Q: The target is a DUF3253 domain-containing protein, or possibly one domain of it: MIRHLLAQRRPEQSICPSEVARALSDDAAVWRSLMPQVRTVAAAAAGRGLVRITQQGRTVDPATARGPIRLMRGPHFD

The starting nanobody, numbered sequentially rather than by an antibody scheme, is: QVQLQESGGGLVQAGGSLRLSCAASAAVSSFFSYGWYRQAPGKERAAAAAATSDGMVLAADSVKGRFTISRDNAKNTVYLQMNSLKPEDTAVYYCAAKLSLEDGTEYWGQGTQVTVSS

Predicted structure:
Amino acid sequence: MIRHLLAQRRPEQSICPSEVARALSDDAAVWRSLMPQVRTVAAAAAGRGLVRITQQGRTVDPATARGPIRLMRGPHFD
Amino acid sequence: QVQLQESGGGLVQAGGSLRLSCAASAAVSSFFSYGWYRQAPGKERAAAAAATSDGMVLAADSVKGRFTISRDNAKNTVYLQMNSLKPEDTAVYYCAAKLSLEDGTEYWGQGTQVTVSS
């Protein structure tokens, strides 16, 4: 899923984690309830280098980051 | 139009197990995503478990390790295996699916009641 959404973007573009959740369901209560799990999956993907988790364009550690994050292609995306 | 029909709900004692089934009128192998969602009395609908065709699996923290989502392409059915059931799992459970990311159409079943007694 996350790899699929990022592949539809230019390599320098990012997506919000809510784009991943909304791809699973259009129901607002449902996709909001998925947000913690989306962040967990994104963090695991970042650990494998498939994605980078960023704030204001800078790579951050998902375990310590506070506030809104973005998802981008990682060094091992391909 | 895709039709989804849930079955397998009912009354079960705490600690018990149930398997929910979701029969589909379209090939479940063609689903981009599918999931089981639940609505407890007085609460908003929320995800229990969901999966994508490319292997992403999500489960709410409250059910992690207890619920397993799966599909059987030959039987054209999506399943939710629920183990170690708790009274807090009492809800109407809905099956839902999307055929493609691009058109975004989401199909929902009618729901099946699961009641877990202490």
């Amino acid at each position: 899923m996350i790899r699929h959404l990022l592949a539809q973007r230019r390599p320098e573009q990012s997506i919000c984690p809510s784009e991943v959740a909304r791809a699973l369901s259009d129901d607002a209560a449902v996709w909001r309830s998925l947000m913690p799990q989306v962040r967990t999956v994104a963090a695991a993907a970042a650990g494998r280098g498939l994605v980078r988790i960023t704030q204001q364009g800078r790579t951050v550690d998902p375990a310590t980051a506070r506030g809104p994050i973005r998802l981008m292609r990682g060094p091992h995306f391909d | 139009q895709v039709q989804l029909q849930e079955s397998g709900g009912g009354l079960v004692q705490a600690g018990g197990s149930l398997r929910l089934s979701c029969a589909a009128s379209a090939a479940v192998s063609s689903f981009f995503s599918y999931g089981w969602y639940r609505q407890a009395p007085g609460k908003e609908r929320a995800a229990a478990a969901a999966a994508t065709s490319d292997g992403m699996v999500l489960a709410a923290d409250s059910v992690k390790g207890r619920f397993t989502i799966s599909r059987d392409n030959a039987k054209n059915t999506v399943y939710l295996q629920m183990n170690s059931l708790k009274p807090e799992d009492t809800a109407v459970y809905y099956c839902a699916a999307k055929l493609s990311l691009e058109d975004g159409t989401e199909y929902w079943g009618q729901g099946t009641q699961v009641t877990v007694s202490s």

How does it sit?

A: Every structure and binding effect here comes from computation, not experiment. The binder's CDR1 and CDR2 gather around target Met1, with Met56 and Leu58 covering a helical patch of target Leu24, Leu34, Gln37 and Val41. Framework residues lie against target Asp27, Ala29, Val30, Ser33 and Leu34. In CDR3, Leu101 touches target His4 and Ala23, while Lys98 and Glu106 meet the target's Ser25–Asp26 loop. This design is the first template, the one on which substitutions are made until another beats it.

Q: Is L101I/E106D predicted to hold the target more firmly than the template does?

A: No, less firmly. Binder Leu101 rests on target His4 and Ala23, and Glu106 hydrogen-bonds to target Ser25 and the Asp26 backbone. The variant has no reliable pose. Aspartate may be too short for those bonds, but isoleucine's different branching could also matter.

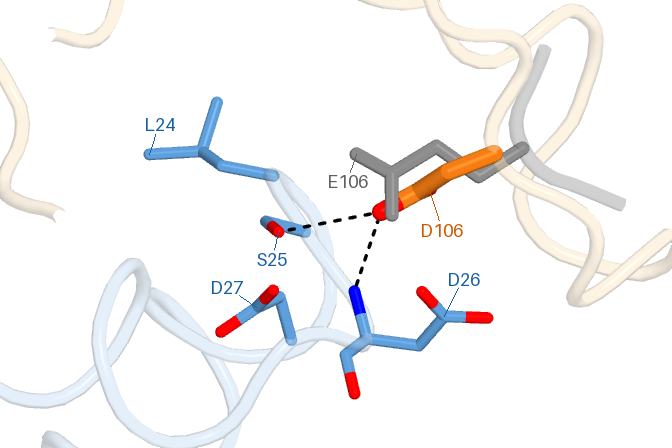
Binder E106D beside target Ser25 and Asp26, with the old side chain gray, the new one orange and target residues blue. Each close-up shows one of several predicted models, with close polar atoms joined by dashes; a bond that most other predictions lack is treated as absent in the text.

Q: How does S33A/A59K/K98R stack up against the template?

A: Ahead of it in predicted binding, so it becomes the template. Binder Ala33 settles against target Leu24, which serine only grazed, and Leu58 now reaches Leu24 too. Arg98 keeps lysine's hydrogen bonds to the target's Arg22 and Ala23 backbone but loses its packing and the Asp26 salt bridge. Position 59 still only brushes target Gln37. Better nonpolar cover of Leu24 is a plausible source of the gain.

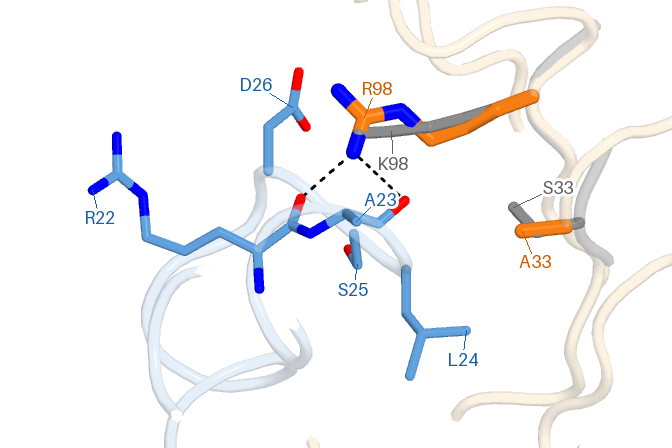
Binder K98R and S33A near target Arg22, Ala23, Leu24 and Asp26.

Q: Could A33S/K59A/E106L cost the binder some grip?

A: Yes, the predicted grip loosens sharply, and no dependable pose emerges. Binder positions 33 and 59 revert to their starting residues, possibly giving up the packing on target Leu24. Leucine at 106 also lacks the polar group for glutamate's hydrogen bonds to the target loop.

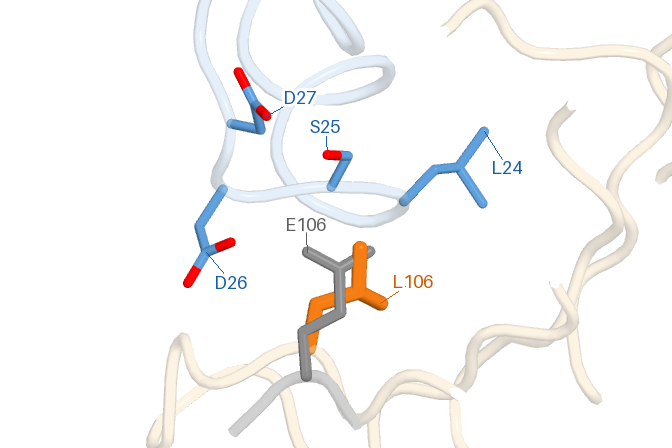
Binder E106L beside target Ser25 and Asp26.

Q: Is K59A/E106Q a stronger binder than the template?

A: No, it is predicted to be far weaker, with an uncertain placement. Binder Lys59 hardly meets target Gln37, so suspicion falls on position 106. Glutamine would remove the apparent repulsion between Glu106 and target Asp26, yet this pair shows no benefit from that.

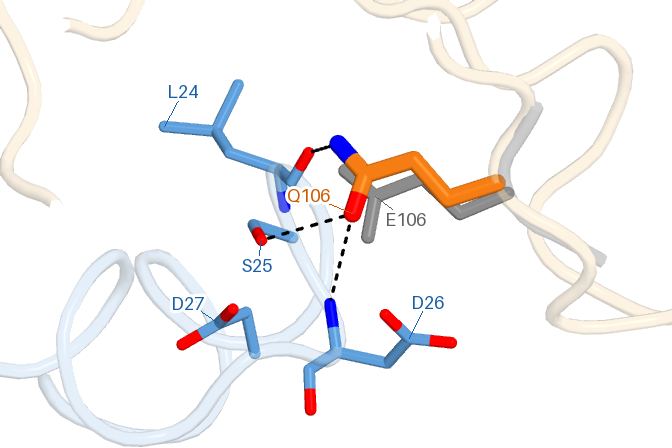
Binder E106Q against the target's Leu24–Asp27 stretch.

Q: Would you class A33S/K59A/E106Q as affinity-enhancing, affinity-reducing or neutral?

A: Strongly affinity-reducing in the prediction. This is the previous variant with serine replacing the binder alanine that contacts target Leu24, and again there is no trustworthy pose. The previous pair already fares badly, so little can be learned about serine.

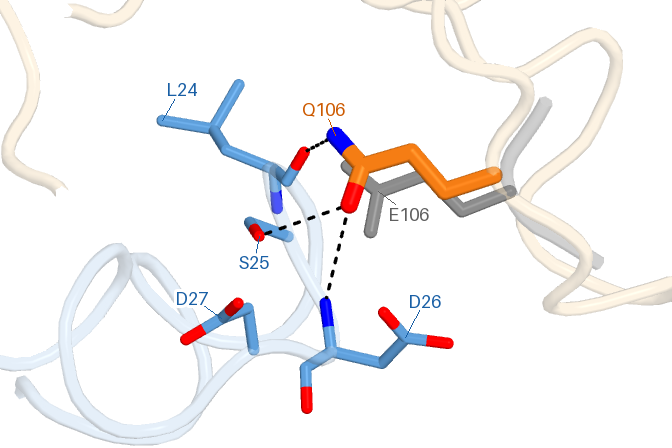
Binder E106Q near target Ser25, Asp26 and Asp27.

Q: If F32K/D54E/M56E were the only difference from the template, would binding stay the same?

A: No, it is expected to increase, and all three carry forward. Binder Lys32 gives up phenylalanine's contact with target Met1, while Glu54 keeps aspartate's hydrogen bond to the Met1 backbone. Glu56 still lies against Met1 and adds another bond to its backbone, losing methionine's contacts with target Leu24 and Val41. The exposed start of the target chain may suit carboxylates, though no substitution can be credited alone.

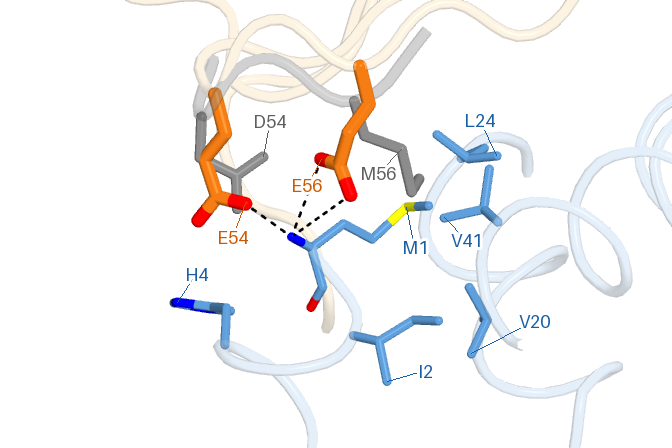
Binder M56E and D54E around target Met1, Ile2, Leu24 and Val41.

Q: Does K59A/R98K leave the target more firmly bound?

A: Yes, the modelled hold is firmer, making this the template. Binder position 59 now has a backbone hydrogen bond to target Gln37 with either side chain. Arg98 has acquired a salt bridge to target Asp26; lysine keeps that and the Ala23 backbone bond, but drops the Arg22 bond and the packing on Ala23. These contacts don't explain the gain. K59A is evidently tolerable here, which points further toward position 106 in the earlier losses.

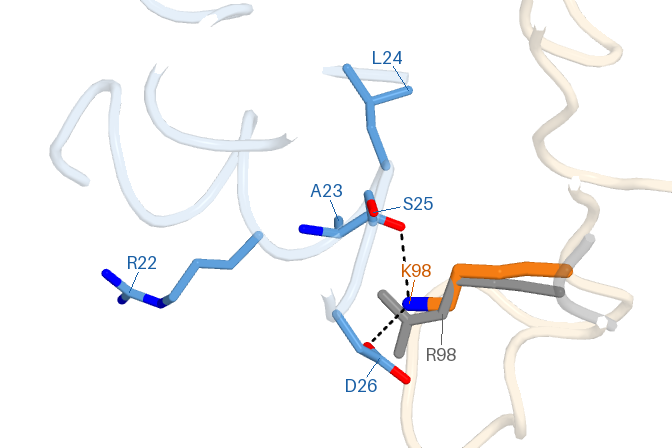
Binder R98K near target Arg22, Ala23 and Asp26.

Q: Where does E56F/E102H/E106D stand against the template?

A: Far behind in predicted binding, without a credible pose. Three hydrogen-bonding binder glutamates change together: Glu56 at target Met1, Glu102 at target His4 and Glu106 at the target loop. Phenylalanine cannot make the first bond, and histidine and aspartate alter the geometry of the others. Any could be responsible.

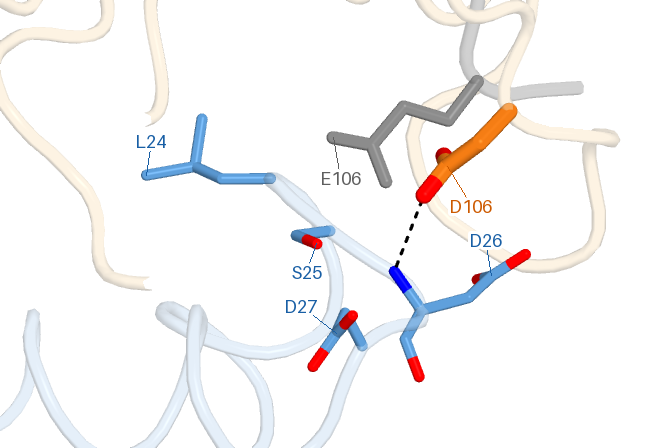
Binder E106D alongside the target's Leu24–Asp27 stretch.

Q: Might L58F/L101R loosen the grip?

A: No, the predicted grip tightens, and both substitutions are kept. Binder Phe58 touches the same target residues as leucine, namely Leu24, Gln37, Val38 and Val41, and its larger ring may fill that mostly nonpolar patch better. Arg101 loses leucine's contacts with target Met1 and Ala23 and finds no lasting partner. Meanwhile, binder Lys32 reaches target Met1 and hydrogen-bonds to His4, and Lys98 loses its bond to target Ala23.

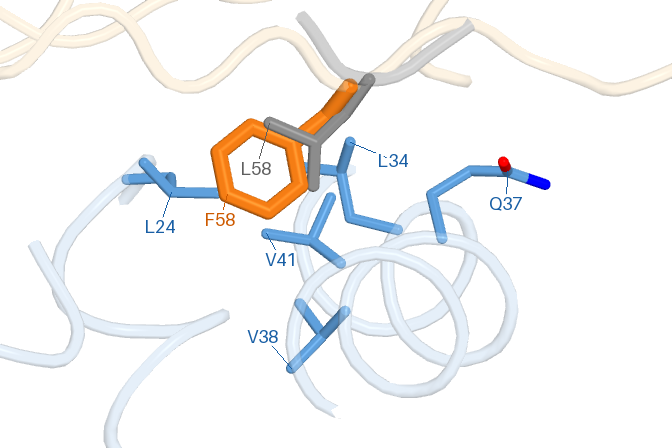
Binder L58F among target Leu24, Gln37, Val38 and Val41.

Q: Does F58R/A59L make a stronger binder?

A: No, a much weaker one by prediction, with no well-defined pose. Binder Ala59 only skims target Gln37, whereas Phe58 lies on target Leu24, Val38 and Val41. Putting a charged arginine against those hydrocarbon side chains is the likelier problem.

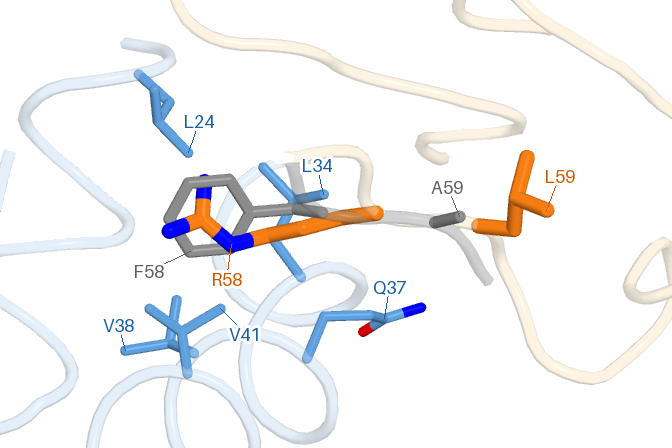
Binder F58R and A59L near target Leu24, Gln37, Val38 and Val41.

Q: Is E56M/E106Q affinity-enhancing, affinity-reducing or neutral?

A: Its computed affinity is greatly reduced. The pose shifts, and binder Met56 spreads over target Leu24, Leu34, Gln37, Val38 and Val41, abandoning glutamate's hydrogen bonds to the Met1 and Ile2 backbone. Gln106 leaves the target loop, binder Lys32 loses target His4, and binder Tyr37 loses target Val30. The new packing apparently cannot replace those anchors.

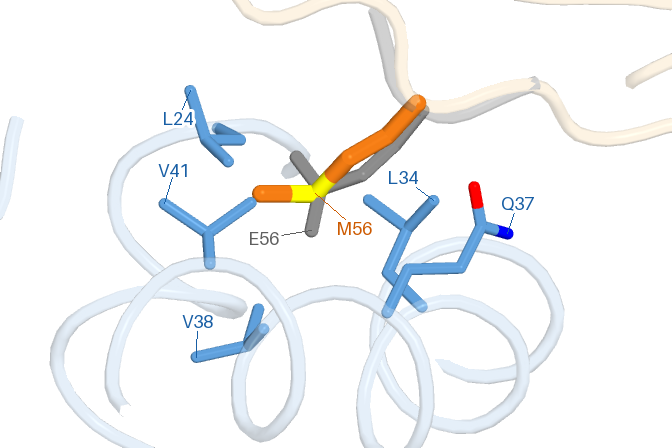
Binder E56M near target Leu24, Leu34, Gln37, Val38 and Val41, with the old binder laid onto the new pose.

Q: With A33P/A59M as the only change, would binding remain the same?

A: No, it is predicted to rise, and this becomes the template. Binder Pro33 keeps alanine's contact with target Leu24 and adds Met1; its ring offers more nonpolar surface and may stiffen CDR1. Met59, like alanine, scarcely touches target Gln37. Binder Arg101 takes over from Lys32 in lying against target Met1 and His4.

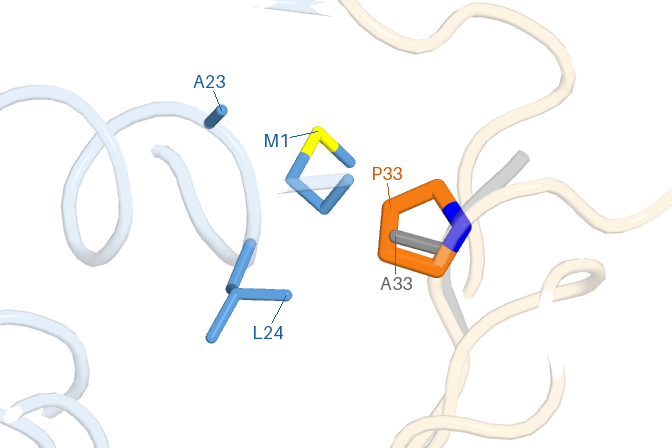
Binder A33P beside target Met1, Ala23 and Leu24.

Q: Would E54D/E106Q secure the target more firmly?

A: No, less firmly in the model. Binder Asp54 keeps the bond to target Met1. Gln106 retains glutamate's bonds to target Ser25 and Asp26 and adds one to the Leu24 backbone. However, binder Lys98 trades its Asp26 salt bridge for a bond to target Ala23, and Glu56 loses target Val41. Glu106 may help position Lys98, which would make its charge useful despite the nearby Asp26.

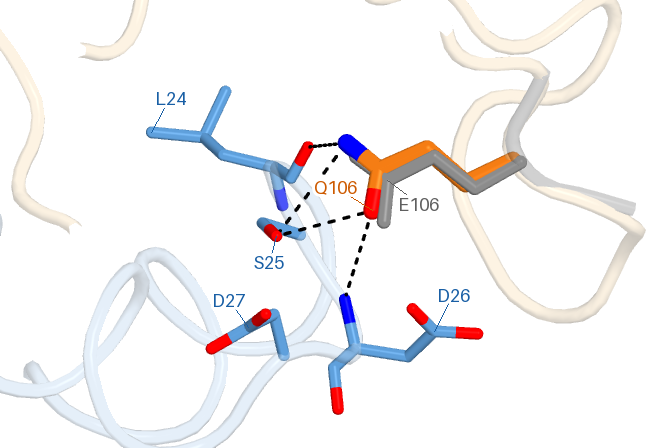
Binder E106Q near target Leu24, Ser25 and Asp26.

Q: How does K98Y/R101K compare with the template?

A: Its predicted binding falls far behind, and its placement is unreliable. Tyrosine cannot reproduce binder Lys98's salt bridge to target Asp26, a likely cost. Lysine at 101 keeps arginine's charge but lacks its flat end group, which could matter against target Met1 and His4.

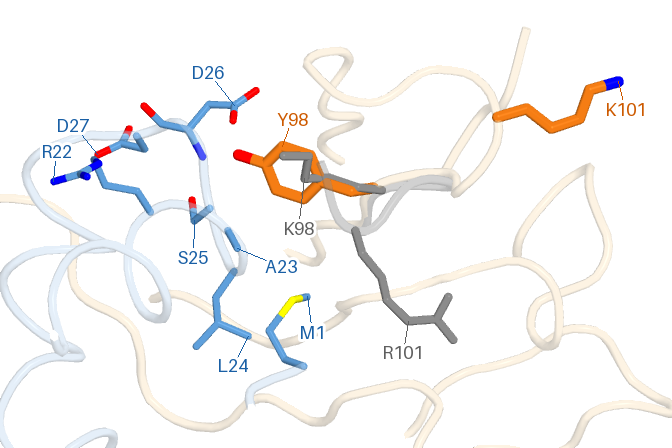
Binder K98Y and R101K near target Met1, Ala23 and Asp26, with the variant laid onto the earlier design's pose.

Q: Could M59S/R101L cost some grip?

A: Yes, the computed grip loosens. Binder position 59 stays marginal, and Leu101 keeps arginine's contacts with target Met1 and His4 while adding Ala23. Binder Thr52 and Phe58 gain contact with Met1, but Pro33 loses it, and Glu56 loses target Val41 and its bond to Ile2. That rearrangement may outweigh the added packing.

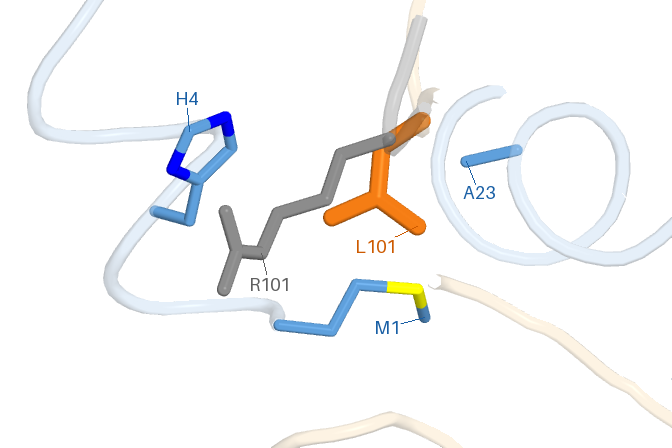
Binder R101L beside target Met1, His4 and Ala23.

Q: Is E54R/F58L/G104R stronger than the template?

A: No, it is expected to bind far more weakly. Binder Arg54 gives up the bond to target Met1 for one to His4. Leu58 touches only target Leu34 and Gln37, losing Leu24, Val38 and Val41. Arg104, like glycine, stays at the fringe near target Asp26. Binder Pro33 also loses Met1, and Glu56 loses Ile2 and Val41, so both the chain start and the nonpolar patch seem less well held.

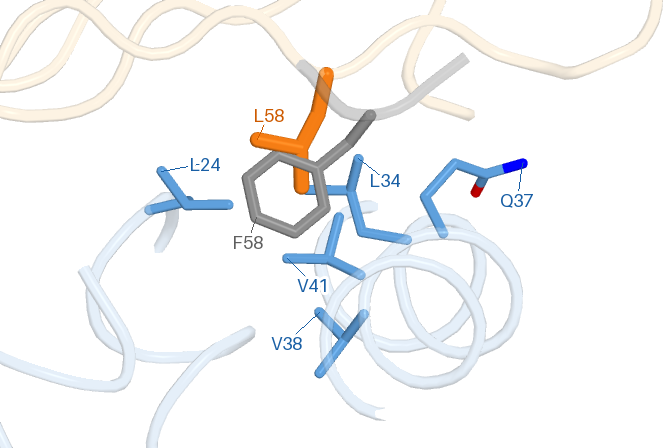
Binder F58L among target Leu24, Leu34, Gln37, Val38 and Val41.

Q: How would you classify the effect of M59V/E106I on affinity?

A: As a large predicted reduction, with no convincing pose. Binder Met59 has little contact to lose, whereas isoleucine at 106 cannot make glutamate's hydrogen bonds to target Ser25 and Asp26, the more probable cause.

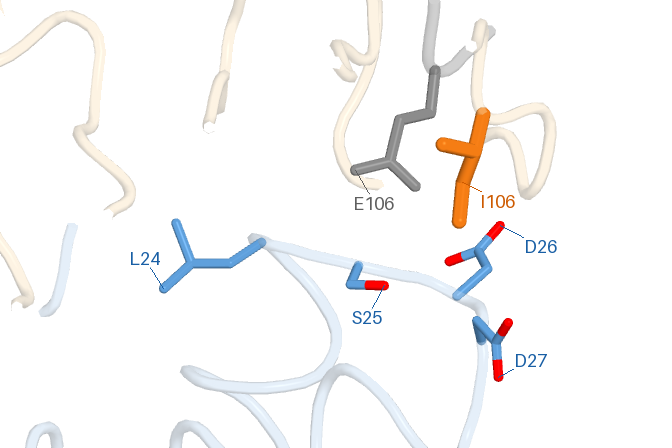
Binder E106I beside target Ser25 and Asp26.

Q: Which design comes out best overall?

A: The template reached with A33P/A59M. It carries F32K/S33P/D54E/M56E/L58F/A59M/L101R relative to the start, has a confidently modelled interface, and is predicted to bind far better.

Its sequence is: QVQLQESGGGLVQAGGSLRLSCAASAAVSSFKPYGWYRQAPGKERAAAAAATSEGEVFMADSVKGRFTISRDNAKNTVYLQMNSLKPEDTAVYYCAAKLSREDGTEYWGQGTQVTVSS

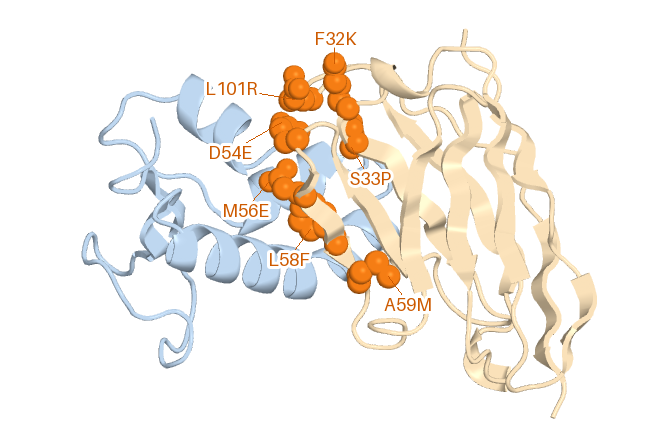
The whole final complex, with the target pale blue, the binder pale orange and the side chains that differ from the start as orange spheres.

Q: What does this target want from a binder?

A: The predictions favor different chemistry at three sites, though the substitutions came in groups, so individual roles are inferred.

At the start of the target chain, they favor binder Glu54 and Glu56 hydrogen-bonding to the backbone of Met1 and, for Glu56, Ile2, with Arg101 and Glu102 meeting target His4. This site could differ if the natural protein extends beyond that Met1.

Over target Leu24, Val38 and Val41, they favor nonpolar cover: an aromatic Phe58, with a compact Pro33 spanning Leu24 and Met1.

At the target's Ser25–Asp26 loop, they favor a positive binder residue at 98, here lysine, beside Glu106. Every variant that replaces Glu106 fares worse, despite that residue's closeness to another negative charge.

The unchanged binder framework, through Tyr37, Glu44, Arg45, Ala47 and Trp108, holds target Asp27, Ala29, Val30, Ser33 and Leu34, while binder position 59 offers little direct contact. The predictions argue against replacing Glu106, putting a charge at 58, removing the charge at 98, or trading the hydrogen bonds at the chain start for more hydrophobic contact.